The target is an MPN domain-containing protein from Paraglaciecola agarilytica.

Target sequence: MFSEQEQRTIDKAIEIIESKARKNALTFNYRSELCKFLQMKLAHHTREVFSVIYLNVHNEMLNYEEVFLGTVSHASVHPREIAKKALDCGAESVILAHNHPSGSLQVSASDECVTENIQSALRTLDIGVQDHIIVSHRGTTSFVDLNLL

Starting minibinder sequence: STADTVEIIELILAVAQLLLAGYPRLKRELTRAVNEAIRATRAGDLGALRRASREAVRIFEEARREVPPQADQLERLQRTFEFTVNQFELAASQ

Folding the sequences together gives this model.
């Protein structure tokens, strides 16, 4: 049995360990870090790939998933599967992304529609959509920057 | 990094061993499973890491039931271990 003072010392050691683990985490506090990561993950695909970054309250990545899109843009993206994964990993928010192999950075109506559907599904669970980033070899476009989120 | 991941896991094990000092079977079993996770991390062997981590988590869960006064502290260590392994796996995969 540990004394009260010994318990406090052990708790401080655990706090230090927890802090080290968080500092070791992949974290997206700045747009440039996020876009660099997404370009690394998405820019090389020759077909459209939709992806989701799942984040905790500290913007630490809990998971990252890719979905290859078929001939119908975004039809393979299912908000309920995103919601399930977010709950399973304890996400407080997500960042959405996809690439345009053509090099285009324009936002389509389909891009807006899928974003609204995901946001609506996650809103009921108090899970935020922080942004949707379009990636191409020419750069990135942010829904937030365009006031679309 | 591999080195940062190993350091964190080693610190987790050290504190867990302290909490389990009166429970030599659990201490021994957890040490074995966590050392295997460390070896797998250094080797970059994600399959072995997943297996060793599942075993370590099962032992943490048993320890939380067998050592009620320390259950909250063991849970915090278990959660930090799971988080640290997950972060390493995410960094190592595409």
């Amino acid at each position: 049995m540990f004394s009260e003072q010994e318990q406090r010392t052990i708790d401080k050691a655990i706090e230090i360990i927890e802090s080290k683990a968080r500092k070791n985490a992949l974290t997206f506090n700045y747009r440039s870090e996020l876009c660099k990561f997404l370009q690394m993950k998405l820019a090389h695909h020759t077909r459209e790939v939709f992806s989701v970054i799942y984040l905790n309250v500290h913007n630490e990545m809990l998971n990252y998933e890719e979905v290859f899109l078929g001939t119908v843009s975004h039809a393979s993206v299912h908000p309920r599967e995103i919601a399930k994964k977010a709950l399973d990993c304890g996400a407080e928010s997500v960042i959405l992304a996809h690439n345009h192999p053509s090099g285009s950075l324009q936002v389509s109506a389909s891009d807006e529609c899928v974003t609204e559907n995901i946001q609506s599904a996650l809103r009921t669970l108090d899970i935020g959509v922080q942004d949707h980033i379009i990636v191409s070899h020419r750069g990135t476009t942010s829904f937030v920057d365009l006031n679309l989120l | 990094s591999t080195a940062d991941t190993v350091e964190i896991i080693e610190l987790i094990l050290a504190v867990a061993q302290l909490l389990l000092a009166g429970y030599p079977r659990l201490k021994r079993e957890l040490t074995r499973a966590v050392n295997e996770a460390i070896r797998a991390t250094r080797a970059g062997d994600l399959g072995a890491l997943r297996r060793a981590s599942r075993e370590a988590v099962r032992i943490f869960e048993e320890a939380r039931r067998e050592v009620p006064p320390q259950a909250d502290q063991l849970e915090r260590l278990q959660r930090t271990f799971e988080f640290t392994v997950n972060q390493f796996e995410l960094a190592a995969s595409q």

All structures and binding outcomes here are computed predictions, with no affinity measurements behind them.

Q: In binder helix 4, Q73 hydrogen-bonds to target Q7 and D11, and Q87 to the backbone of target L26 and M61. Is Q73T with Q87M bad news for predicted binding?

A: No, neither good nor bad. Those bonds disappear, but M87 lies against target N24, A25, L26 and M61, which may compensate. The starting design remains the running best.

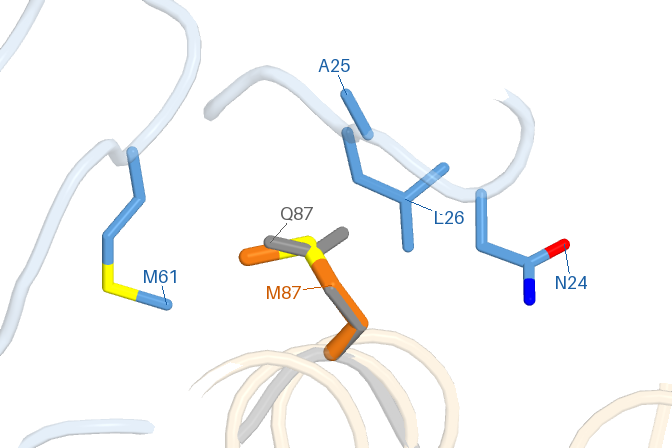
Q87M beside target N24, A25, L26 and M61, with the old side chain gray, the new orange and target residues blue. The close-ups each come from a single predicted structure, whose polar contacts are dashed; the text counts only contacts that most of the models share.

Q: D4, in binder helix 1, grazes target N24. Does D4E make the binder stick better?

A: No, predicted binding stays roughly where it was. The longer acid still only brushes N24 and is not kept.

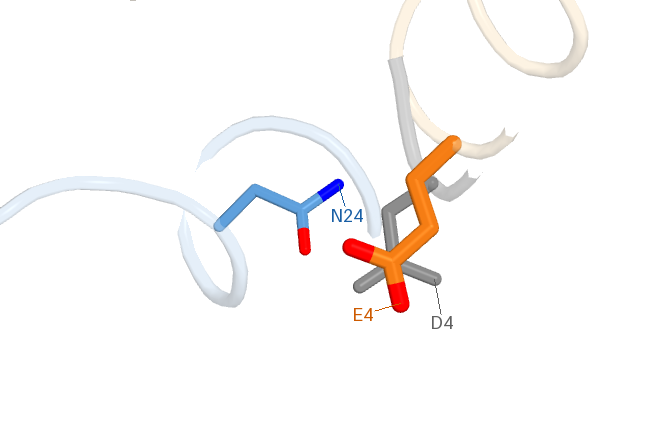
D4E beside target N24.

Q: S93, late in binder helix 4, scarcely reaches target K41. What is S93D likely to do to binding?

A: Likely nothing, so it is dropped. D93 forms a salt bridge with K41, perhaps offset by the cost of shedding water.

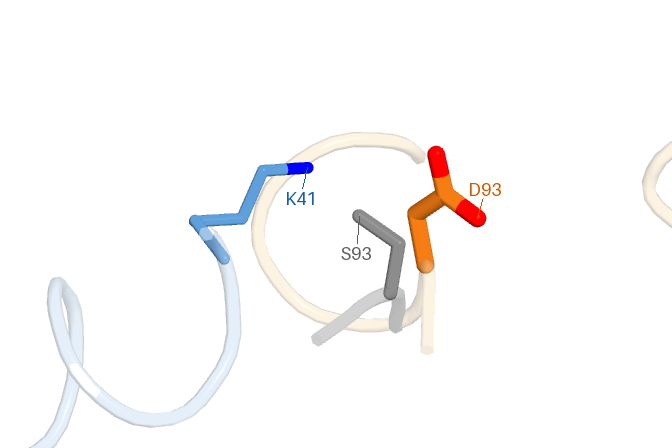
S93D beside target K41.

Q: Binder Q87 rests on target A25 alongside its backbone bonds. Is Q87W bad news for predicted binding?

A: No, it makes little difference, and Q87 stays. Tryptophan loses the bonds but covers target A25 and L26, possibly an even trade.

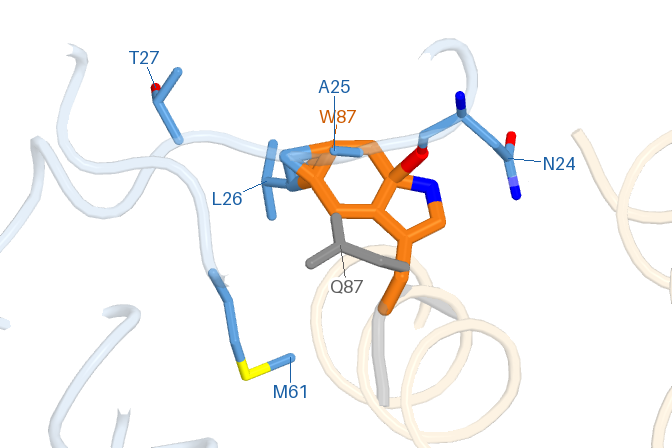
Q87W beside target N24, A25, L26, T27 and M61.

Q: F83, in binder helix 4, contacts target A21, A25 and E60. Does F83M improve binding?

A: No, predicted binding holds level, and F83 stays. Methionine retains only A21, suggesting the ring is dispensable in this design.

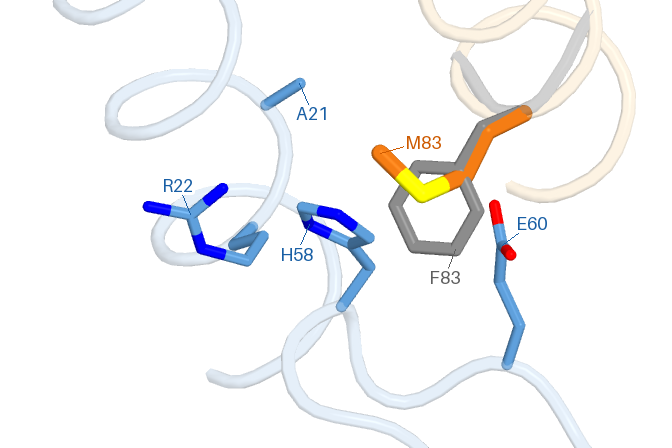
F83M beside target A21, R22, H58 and E60.

Q: I12, in binder helix 1, sits against target I17. What is I12V likely to do?

A: It is predicted to enhance binding greatly, and this mutant becomes the running best. V12 hardly meets I17, while binder F83 gains target R22 and L62, and binder R50 reaches target H44. The binder may settle differently, but the local contact does not explain the gain.

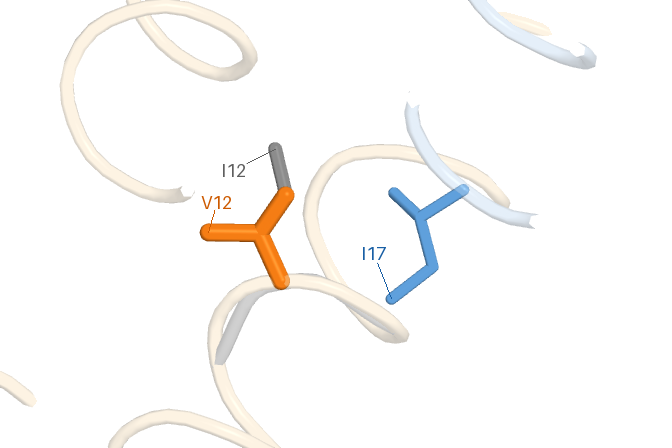
I12V beside target I17.

Q: E89, in binder helix 4, touches target M40 and forms a salt bridge with K41. Is E89Y bad news?

A: Yes, predicted binding is far worse, so E89 stays. Tyrosine finds no lasting target contact. Losing the charge pair probably contributes, as may the loss of the recently gained binder R50 and F83 contacts.

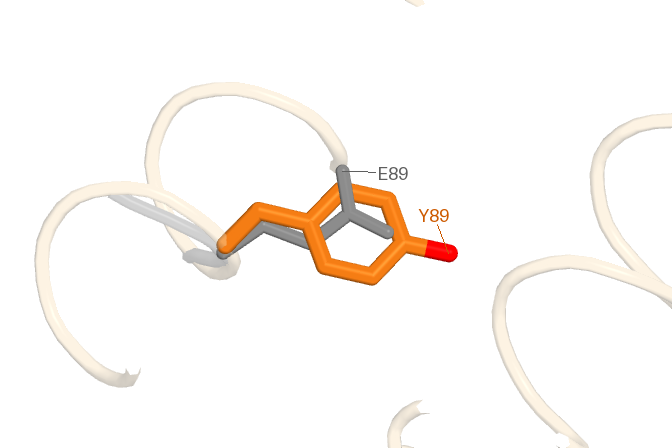
E89Y, with no target residue close enough to draw.

Q: L11, in binder helix 1, lies against target I17 and K20, while binder Q87 bonds to the target backbone. Does L11Q with Q87M tighten binding?

A: No, it worsens predicted binding and is discarded. Q11 keeps I17 and hydrogen-bonds to K20, while M87 trades its bonds for packing. Polar glutamine may suit nonpolar I17 poorly, but neither substitution is tested alone.

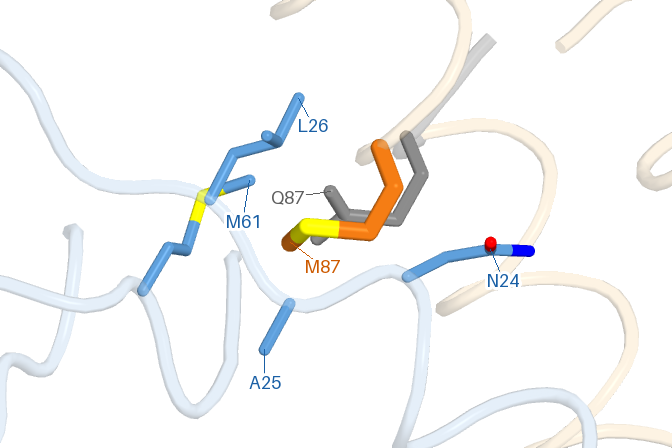
Q87M beside target N24, A25, L26 and M61.

Q: The binder's terminal Q94 hydrogen-bonds to the backbone of target E33. What is Q94N likely to do?

A: It is expected to diminish binding sharply, so Q94 stays. Asparagine merely skims target K36. One carbon shorter, it probably cannot bring its amide within reach of E33.

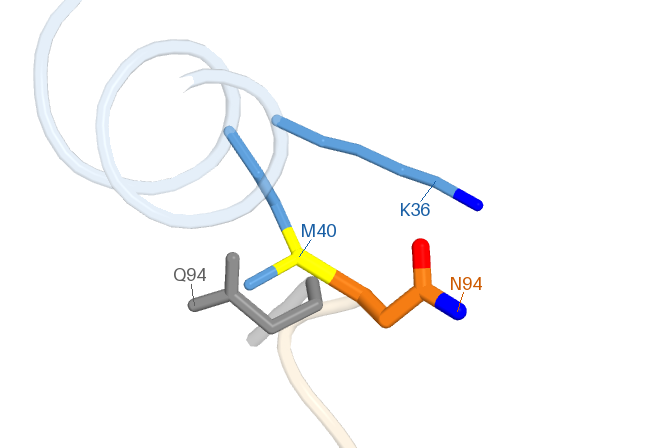
Q94N beside target K36 and M40.

Q: Q70, in a binder loop, leans on target F2. Is Q70E bad news?

A: Yes, very bad news for predicted binding, and it is rejected. E70 leaves F2 and hydrogen-bonds to target Q7, while binder E89 loses target M40. A charge may be unwelcome beside the aromatic F2.

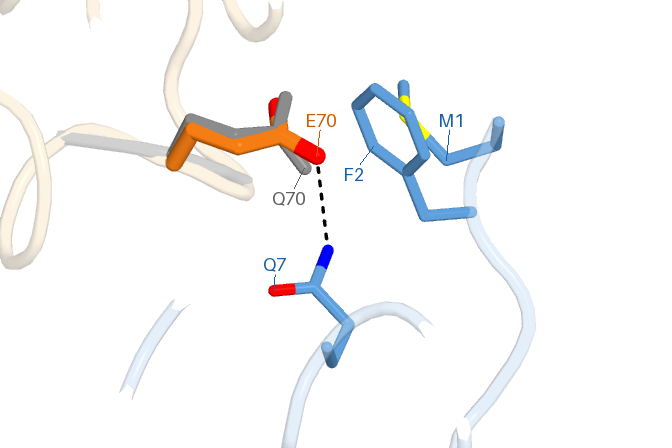
Q70E beside target M1, F2 and Q7.

Q: L90, in binder helix 4, nestles among target L26, F28, F37 and M61. Does L90A make the binder stick better?

A: Yes, it improves predicted binding and joins the running best. A90 keeps F37 and M61, and its backbone hydrogen-bonds to target K41, although binder E89 loses its salt bridge. The smaller side chain may let the helix sit closer.

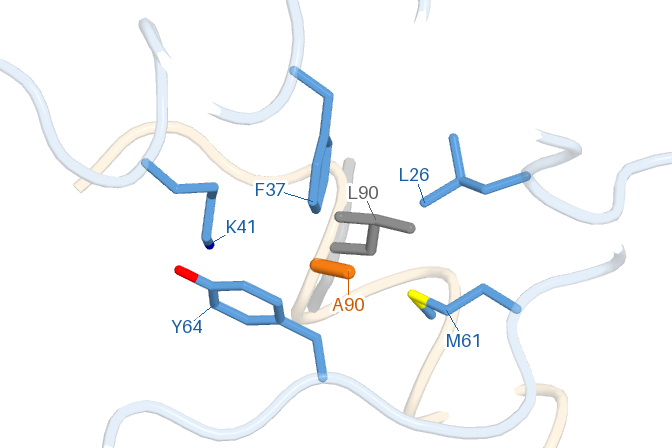
L90A beside target L26, F37, K41, M61 and Y64.

Q: In binder helix 4, T84 grazes target A21, and N86 hydrogen-bonds to target N63 and the L62 backbone. What are T84I and N86L likely to do together?

A: They enhance predicted binding, and both carry forward. I84 meets target N24, L86 contacts target F37, M61, N63 and Y64, and binder E89 regains its salt bridge. Burying more nonpolar surface may help, though this mutant cannot separate the substitutions.

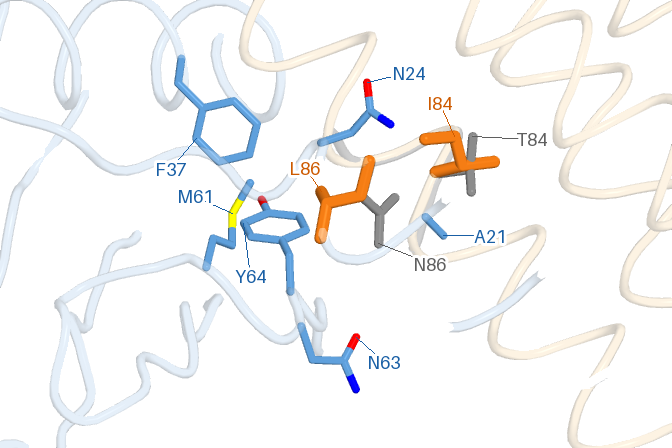
T84I and N86L beside target A21, N24, F37, M61, N63 and Y64.

Q: Binder Q73 bonds to target Q7 and D11, and binder S93 now touches target M40. Is Q73M with S93T bad news?

A: No, the prediction is neither good nor bad, and neither is kept. M73 spreads over target Q7, I10, D11 and I14, and T93 over target K36, F37 and M40. Added packing may only balance the hydrogen bonds lost at binder positions 73 and 94.

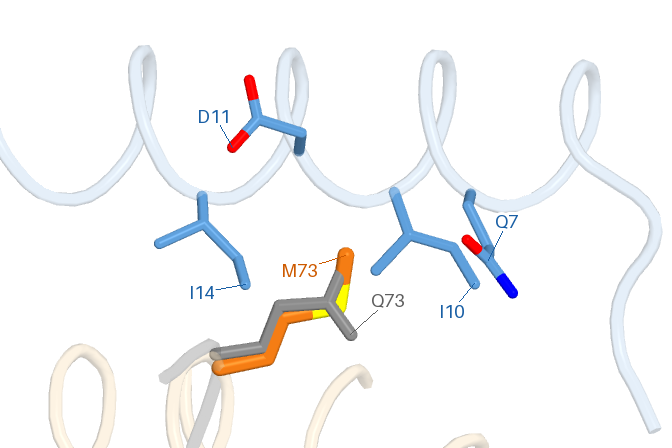
Q73M beside target Q7, I10, D11 and I14.

Q: Binder I84 rests on target N24. Does the reversal I84T improve binding?

A: No, predicted binding stays about level, and I84 remains. Threonine only brushes target A21 and N24, which suggests that N86L supplies most of the earlier gain.

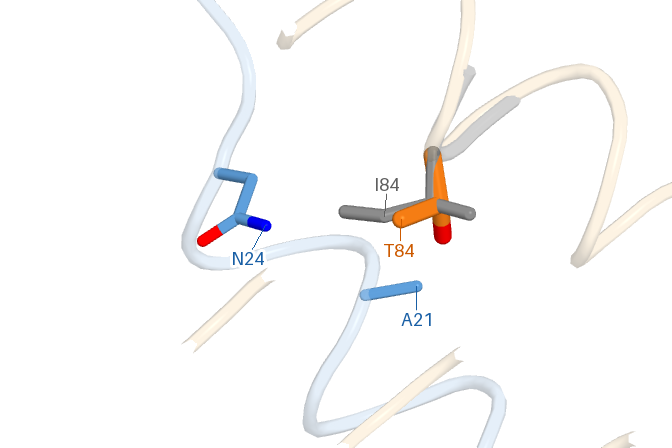
I84T beside target A21 and N24.

Q: Binder L86 fits against target F37, M61, N63 and Y64. What is L86I likely to do?

A: It diminishes predicted binding, so leucine stays. Isoleucine exchanges target N63 for K41. Both side chains are equally large and nonpolar, so branching nearer the backbone probably fits less well.

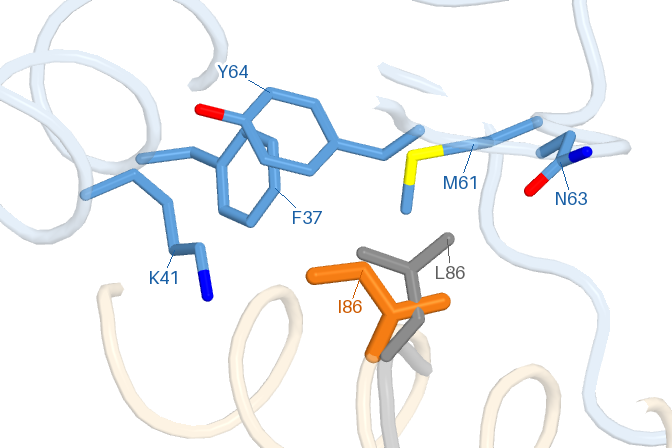
L86I beside target F37, K41, M61, N63 and Y64.

Q: Binder V12 scarcely reaches target I17. Is V12L bad news?

A: No, predicted binding hardly moves, and V12 stays. Leucine restores packing against I17, so the earlier gain may reflect removing isoleucine's particular shape more than reducing size.

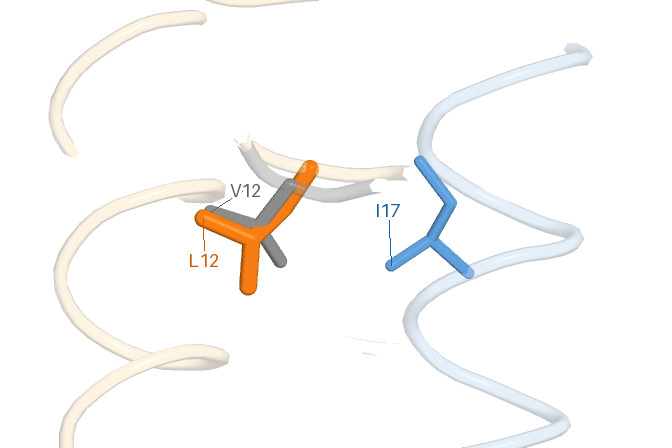
V12L beside target I17.

The best design overall carries I12V, T84I, N86L and L90A, and is predicted to bind far better than the start.

Final sequence: STADTVEIIELVLAVAQLLLAGYPRLKRELTRAVNEAIRATRAGDLGALRRASREAVRIFEEARREVPPQADQLERLQRTFEFIVLQFEAAASQ

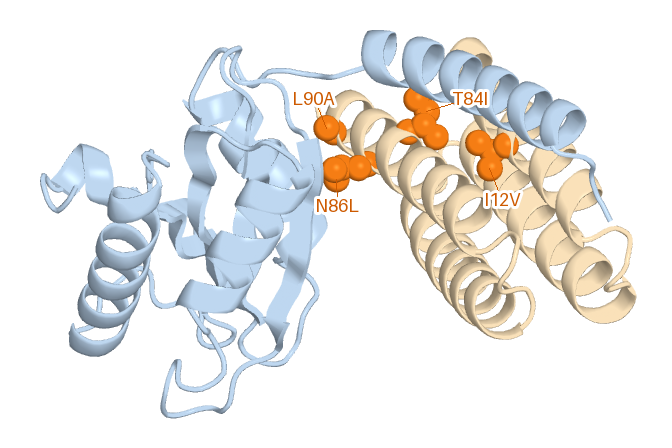
The final complex, with the target pale blue, the binder pale orange and side chains that differ from the start as orange spheres.

The predictions favor a binder that covers two target surfaces. Along the target helix spanning Q7 to A21, binder I8, L11, V15, L18, L19 and L77 supply nonpolar packing, Q73 supplies hydrogen bonds, and R76 pairs with target D11 and E18, though none is tested alone. At the patch around target F37, M61 and Y64, the favored binder residues are leucine at 86 and a small alanine at 90.

Around these surfaces, the predictions favor glutamate at binder position 89 near target K41, glutamine at 94 reaching the target E33 backbone, and neutral glutamine at 70 beside target F2. Valine or leucine suits binder position 12, while 4, 83, 84, 87 and 93 tolerate the single substitutions tried. The predictions argue against isoleucine at 12 or 86, glutamate at 70, tyrosine at 89, asparagine at 94, and L11Q combined with Q87M.